# Mutating a nanobody against O6-methylguanine-DNA methyltransferase

The target is O6-methylguanine-DNA methyltransferase from Gammaproteobacteria: MNEFTQSIYMNLAQIPKGRIISYGQLAKLAGYPNHSRHVGKTLAKLPKDTTLPWHRVVNSQGRISLSGDSFYKQKERLEKEGIAICENGKIMNFKQVIMQ

The starting nanobody, numbered sequentially along its chain, is: EVQLVESGGGVVQPGGSLRLSCAASGFTLSSNFMYWYRQAAGIERELIARITQSGRALYVDSVKGRFTISRDNSENTMYLQMNSLRAEDTGLYYCAKFELSPPPYPLELIWGQGTLVTVSS

This is the structural model for those sequences.
Amino acid sequence: MNEFTQSIYMNLAQIPKGRIISYGQLAKLAGYPNHSRHVGKTLAKLPKDTTLPWHRVVNSQGRISLSGDSFYKQKERLEKEGIAICENGKIMNFKQVIMQ
Amino acid sequence: EVQLVESGGGVVQPGGSLRLSCAASGFTLSSNFMYWYRQAAGIERELIARITQSGRALYVDSVKGRFTISRDNSENTMYLQMNSLRAEDTGLYYCAKFELSPPPYPLELIWGQGTLVTVSS
Repeated sequence: MNEFTQSIYMNLAQIPKGRIISYGQLAKLAGYPNHSRHVGKTLAKLPKDTTLPWHRVVNSQGRISLSGDSFYKQKERLEKEGIAICENGKIMNFKQVIMQ
Repeated sequence: EVQLVESGGGVVQPGGSLRLSCAASGFTLSSNFMYWYRQAAGIERELIARITQSGRALYVDSVKGRFTISRDNSENTMYLQMNSLRAEDTGLYYCAKFELSPPPYPLELIWGQGTLVTVSS
């Protein structure tokens, strides 16, 4: 596993339950502030049974960017953590749950 | 057996400096991501600095420019140089080794016992 992937996964693992982060913020915390597209690709490679909280990552506009079954899977996981999600994928309490 | 032992904590005045050490045994420190955390009374542990296998350092904004993480591979020891210390830096300082096991990537966590830093006016 290369340093980029390991840095992303290690920072992802430390996002608390009930909080969210954007792809760009995760890239910045991992030390790669200009690589937000690579974060999305890296998260897409996670095994389906992963314990890493990929569902806590949204786009910078506070919206679930996944589609289809993956959208509903992420929405369901976030709702179980007390994060309210609109039908269009927008985080309703974004300012309260976004990590800074 | 894997062990981390922190040392170098003490009492210092605001604006002062301390150098913390994290002596590692049972593994090669430079083959791992290594972390410094701190814990103030009544607050959860917070990450303050990280060093990668290749030696890349990352700092949280509150310590950036004041703290420097480094390591000495021949001594299997990591350091945290803390300068311009403030009252809010008071706390128990831990070094940590995190490792992702092979898929599904469960996180494994090893902490030291901590070393106390007190910044008092």

All structures and binding effects described here are computed, not measured.

## Trial 1: F33->Q and P103->N

With F33->Q in CDR1 and P103->N in CDR3, the nanobody is predicted to bind worse than the parent sequence, here the starting design. Polar amides replace an aromatic ring and a rigid proline. Neither design has a reliable pose, so contacts cannot explain the result, and both mutations are dropped.

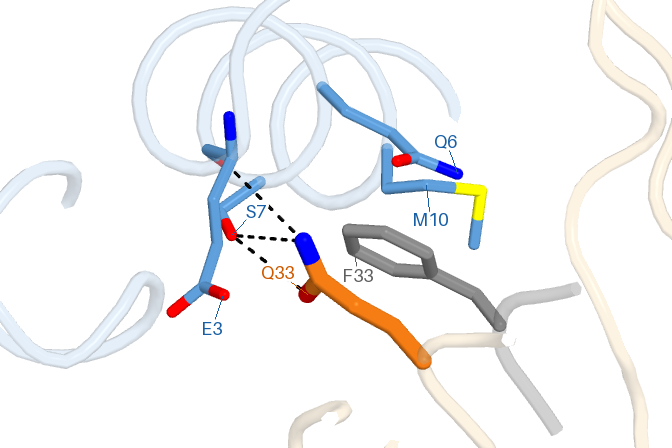
F33->Q is shown with target E3, Q6, S7 and M10, with the old side chain gray, the new one orange and target residues blue. These views use one predicted model apiece and draw its polar contacts as dashes; the discussion ignores those that don't recur across predictions.

## Trial 2: F98->L and L107->W

The CDR3 pair F98->L and L107->W also gives worse predicted binding. One hydrophobic side chain shrinks while another grows, but without a dependable pose the cause remains unclear. The parent sequence stays.

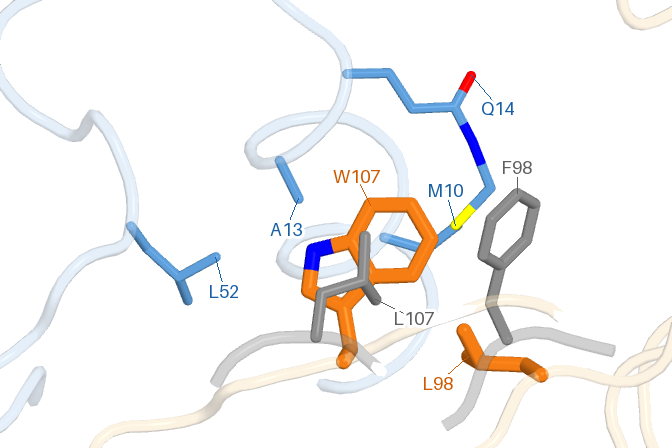
L107->W and F98->L appear with target M10, A13, Q14 and L52.

## Trial 3: P103->R

Carrying only P103->R, the binder is predicted to bind worse. Arginine adds positive charge and backbone freedom to CDR3, but there is still no trustworthy interface to interpret. This variant is set aside.

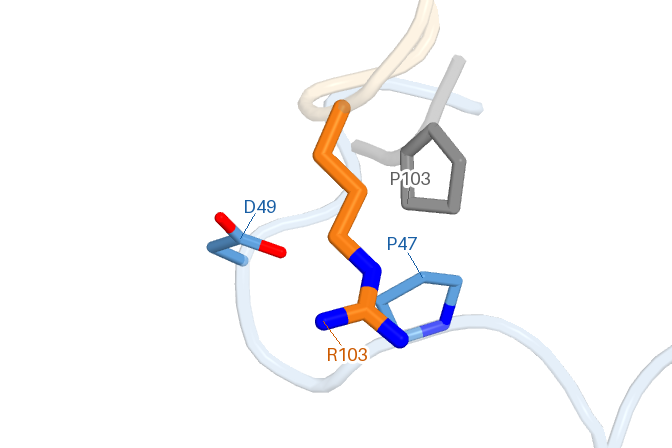
P103->R is drawn with target P47 and D49.

## Trial 4: F33->Q, A57->I, L100->I and P103->R

Together, F33->Q, A57->I, L100->I and P103->R give a design that is predicted to bind better, and it becomes the parent sequence.

A defined pose now emerges. Binder Q33 lies against target Q6 and hydrogen-bonds to S7 and the backbone of E3. An amide can both donate and accept hydrogen bonds, which suits this polar stretch of helix. In CDR3, I100 meets the hydrophobic side chains of target M1 and Y9. Neither I57 in CDR2 nor R103 makes a lasting contact.

Both F33->Q and P103->R appear in earlier losing variants, so the combination may matter, and no single mutation can take the credit.

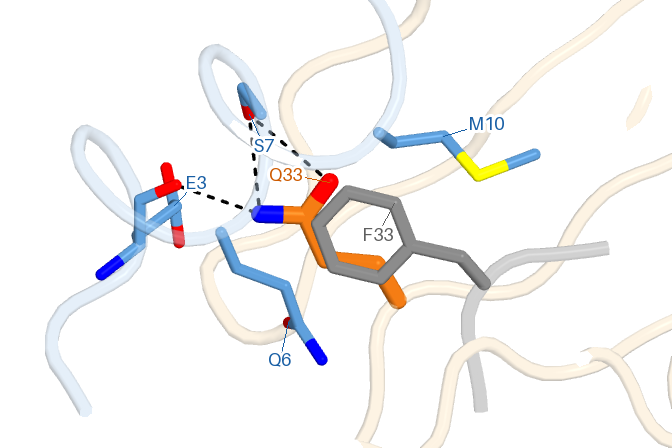
F33->Q is shown with target E3, Q6, S7 and M10.

## Trial 5: T52->N and F98->L

Predicted binding is far worse after T52->N and F98->L, and neither is kept. In the parent sequence, T52 in CDR2 rests against target E3 and hydrogen-bonds to it, while F98 covers target Q6, Y9 and M10. The variant cannot be placed reliably. Asparagine may misalign the hydrogen bond, or leucine may cover too little of the helix.

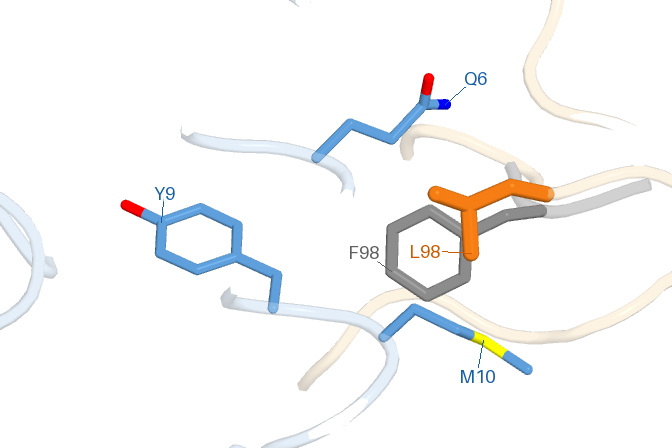
F98->L is laid onto the earlier design's pose, with target Q6, Y9 and M10.

## Trial 6: P106->R

The single CDR3 mutation P106->R yields a design predicted to bind far better, and it joins the parent sequence.

Both proline and arginine only graze target T51. The main change is next door, where binder Y105 gains packing against L46, D49 and T50 in a target loop, although binder I100 loses contact with target Y9. Removing proline's backbone constraint plausibly lets the tyrosine settle into that loop. A mutation can thus matter through its neighbors while making little contact itself.

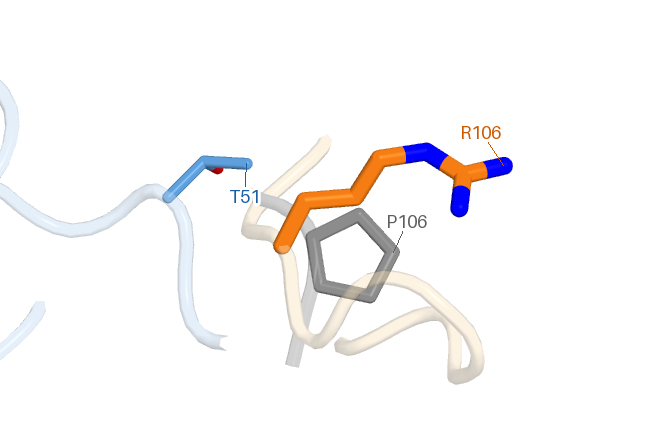
P106->R appears with target T51.

## Trial 7: F98->H and R103->T

A variant with F98->H and R103->T is predicted to bind far worse and is discarded. Before the change, binder F98 sits against target Q6 and M10, while R103 only brushes target D49. Afterward, the pose is uncertain. The more polar histidine may be a poor partner for methionine, though the loss of arginine could also contribute.

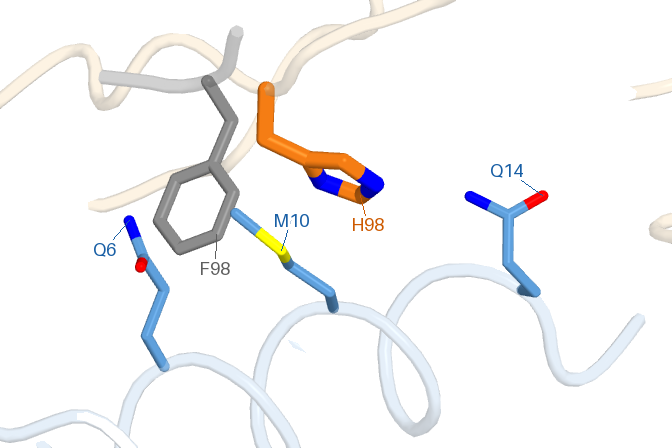
F98->H is drawn with target Q6, M10 and Q14.

## Trial 8: L58->F, R103->Y, L107->K and L109->G

Combining L58->F, R103->Y, L107->K and L109->G makes predicted binding far worse, so the parent sequence stands.

In CDR3, L107 originally contacts target Y9 and M10, and L109 also contacts M10. The new K107 merely skims target M10 and Q14, and G109 has no stable contact. Binder Y103 gains packing on target P47, while position 58 in CDR2 remains marginal.

The interface also rearranges. Binder Q53 and F98 lose their hold on target Q6, and P104 leaves target T51. Meanwhile, binder I100 picks up target Q6 and M10, and P102 picks up target Y9. These new contacts apparently fail to compensate, and stripping the leucines from around M10 is a likely, though unisolated, cause.

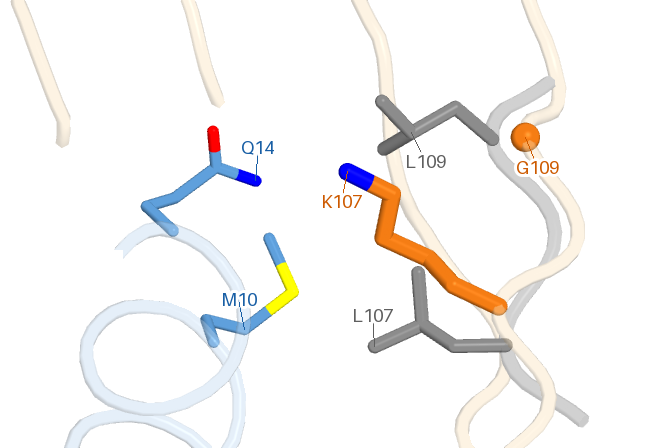
L107->K and L109->G are shown with target M10 and Q14, with the old binder laid onto the new pose.

## Trial 9: Q53->P

With Q53->P in CDR2, the nanobody is predicted to bind worse. Binder Q53 hydrogen-bonds to target Q6, whereas proline, whose side chain cannot form such a bond, leans on target E3. The exchange seems unfavorable in this background, and the parent sequence is unchanged.

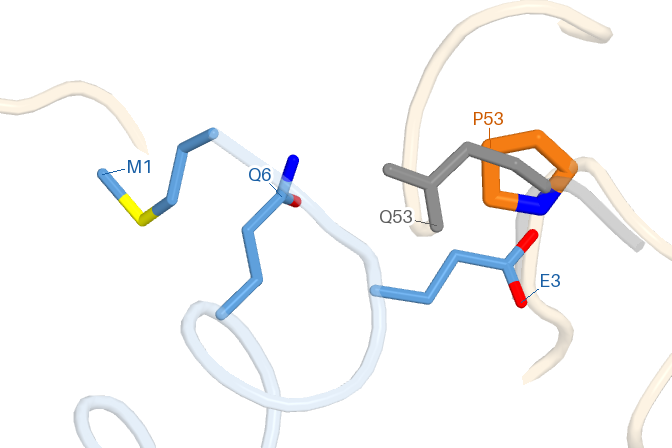
Q53->P appears with target M1, E3 and Q6.

## Trial 10: Y35->F, R56->E, Y105->H and R106->N

Far worse binding is predicted for Y35->F, R56->E, Y105->H and R106->N together, and none is carried forward.

In the parent sequence, Y35 touches target M10, and R56 lies against target Y32 while hydrogen-bonding to the G31 backbone. Binder Y105 nestles among target Y9, L46, P47, D49, T50 and L52, with its backbone hydrogen-bonded to T50 and T51. The variant has no convincing pose. Glutamate cannot replace arginine as a hydrogen-bond donor, and histidine fills less space than tyrosine, but these possible causes cannot be separated.

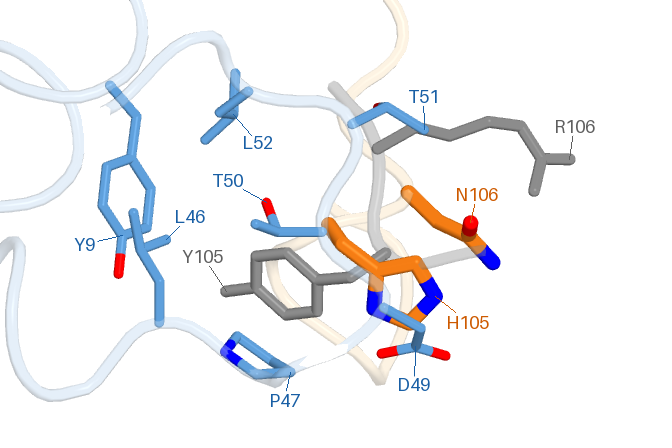
Y105->H and R106->N are drawn with target Y9, L46, P47, D49, T50, T51 and L52.

## Trial 11: Y35->D

The CDR1 mutant Y35->D is predicted to bind far worse and is rejected. Tyrosine offers target M10 an aromatic surface, and with aspartate the binder no longer finds a clear pose. A small, charged side chain is probably costly to bury beside methionine.

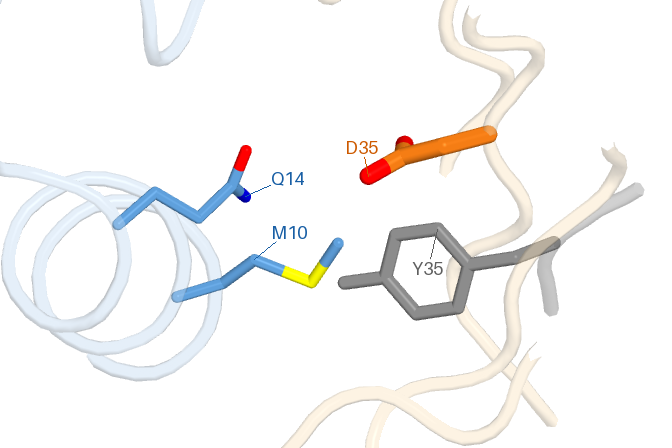
Y35->D is shown with target M10 and Q14.

## Trial 12: L29->F and Q53->P

When the binder carries both L29->F and Q53->P, it is predicted to bind better, and both enter the parent sequence.

P53 again trades the hydrogen bond to target Q6 for packing on E3. This time, the backbones of binder S31 and Q33 gain hydrogen bonds to Q6, and Q33 also packs against target S7. Binder position 29, in CDR1, has no persistent target contact with either side chain, yet L29->F is the only difference from trial 9. The larger ring may reshape CDR1 from within, letting its backbone replace the lost bond.

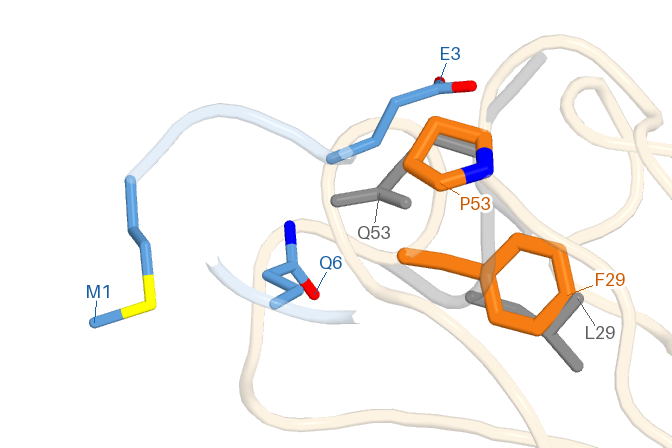
Q53->P and L29->F appear with target M1, E3 and Q6.

## Trial 13: P104->A

P104->A in CDR3 leads to far worse predicted binding and is not retained. The proline rests on target T51, and the alanine variant lacks a reliable pose. Beyond that contact, the rigid ring may hold binder Y105 in position. Compare trial 6: nearby prolines in one loop can play very different roles.

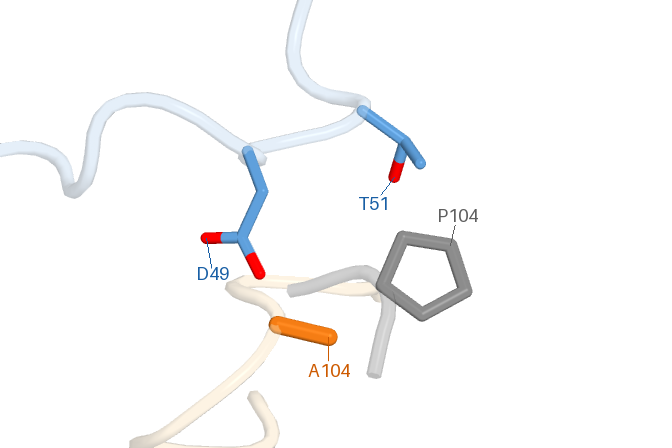
P104->A is drawn with target D49 and T51.

## Trial 14: E99->T

After E99->T, the nanobody is predicted to bind about as well as before. Neither side chain at this CDR3 position consistently reaches the target, which may explain why losing the charge matters little. The parent sequence keeps E99.

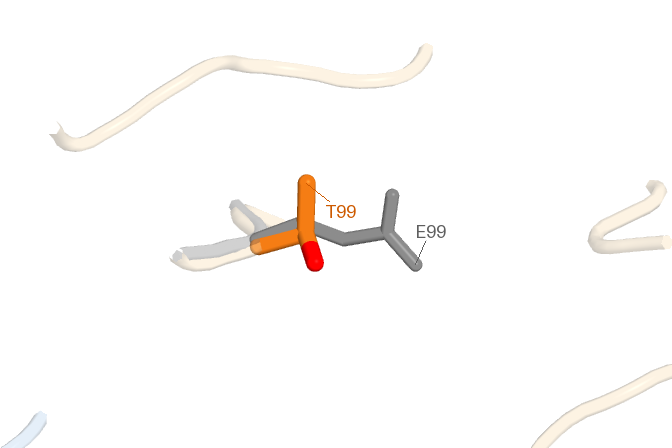
E99->T is shown with no target residue close enough to be drawn.

## Trial 15: S31->I, P53->V, S54->P and L107->I

The design bearing S31->I, P53->V, S54->P and L107->I is predicted to bind far worse and is dropped.

In the parent sequence, the S31 backbone bonds to target Q6, P53 touches target E3, and S54 hydrogen-bonds to E3 through both backbone and side chain. Binder L107 fits against target Y9, M10, A13 and L52. The variant's placement is uncertain. Proline at 54 has neither serine's backbone NH nor its hydroxyl, and isoleucine's branching may fit poorly at 107, though any of these mutations could contribute.

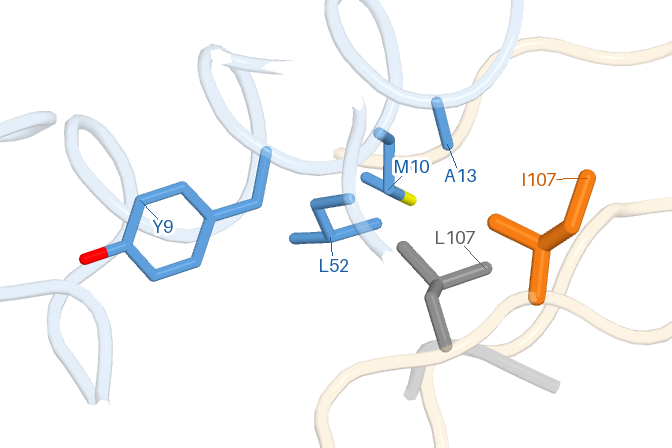
L107->I appears with target Y9, M10, A13 and L52.

## Trial 16: Y105->A

With Y105->A alone, predicted binding is far worse, so tyrosine stays. Its ring bridges target Y9 on the helix and the loop running from L46 to L52, while its backbone hydrogen-bonds to target D49, T50 and T51. Alanine retains those backbone groups but gives no dependable pose, suggesting that the large side chain is what seats this segment.

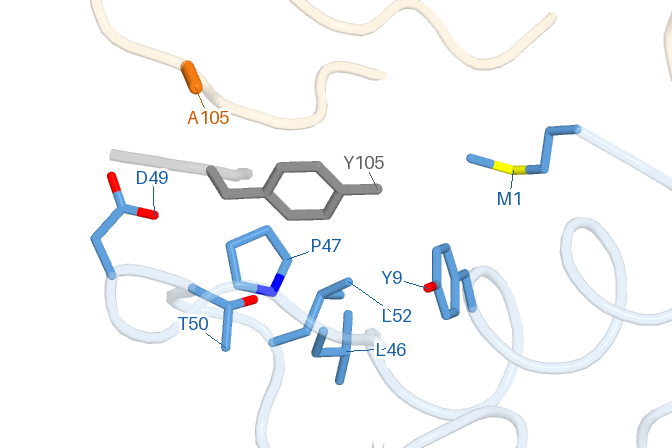
Y105->A is laid onto the earlier design's pose, with target M1, Y9, L46, P47, D49, T50 and L52.

## The final design

The best design comes from trial 12 and is predicted to bind far better than the start. It carries L29->F, F33->Q, Q53->P, A57->I, L100->I, P103->R and P106->R.

Its sequence is: EVQLVESGGGVVQPGGSLRLSCAASGFTFSSNQMYWYRQAAGIERELIARITPSGRILYVDSVKGRFTISRDNSENTMYLQMNSLRAEDTGLYYCAKFEISPRPYRLELIWGQGTLVTVSS

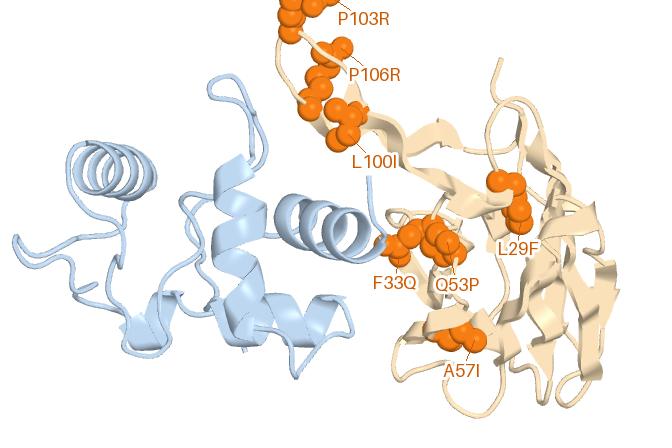
The whole final complex shows the target in pale blue and the binder in pale orange, with side chains that differ from the start as orange spheres.

## What this target wants from a binder

The predictions favor hydrophobic and aromatic cover around target M10, supplied by binder Y35, framework Y37, F98, L107 and L109, with I100 reaching target M1. Around target E3, Q6 and S7, they favor hydrogen-bonding partners: binder Q33, R50, T52, S54 and the S31 backbone. Binder R56 adds a donor for the target's G31 backbone.

At the target loop from L46 to L52, the models prefer a large aromatic side chain at binder position 105, with proline before it and arginine rather than proline after it. Proline at binder position 53 is favored only alongside F29.

The predictions argue against placing charged or very small side chains beside target M10, or trimming binder P104 or Y105 to alanine. Less certainly, because the evidence comes from combined mutations, they also discourage replacing binder F98 or disturbing the hydrogen-bond donors around target E3.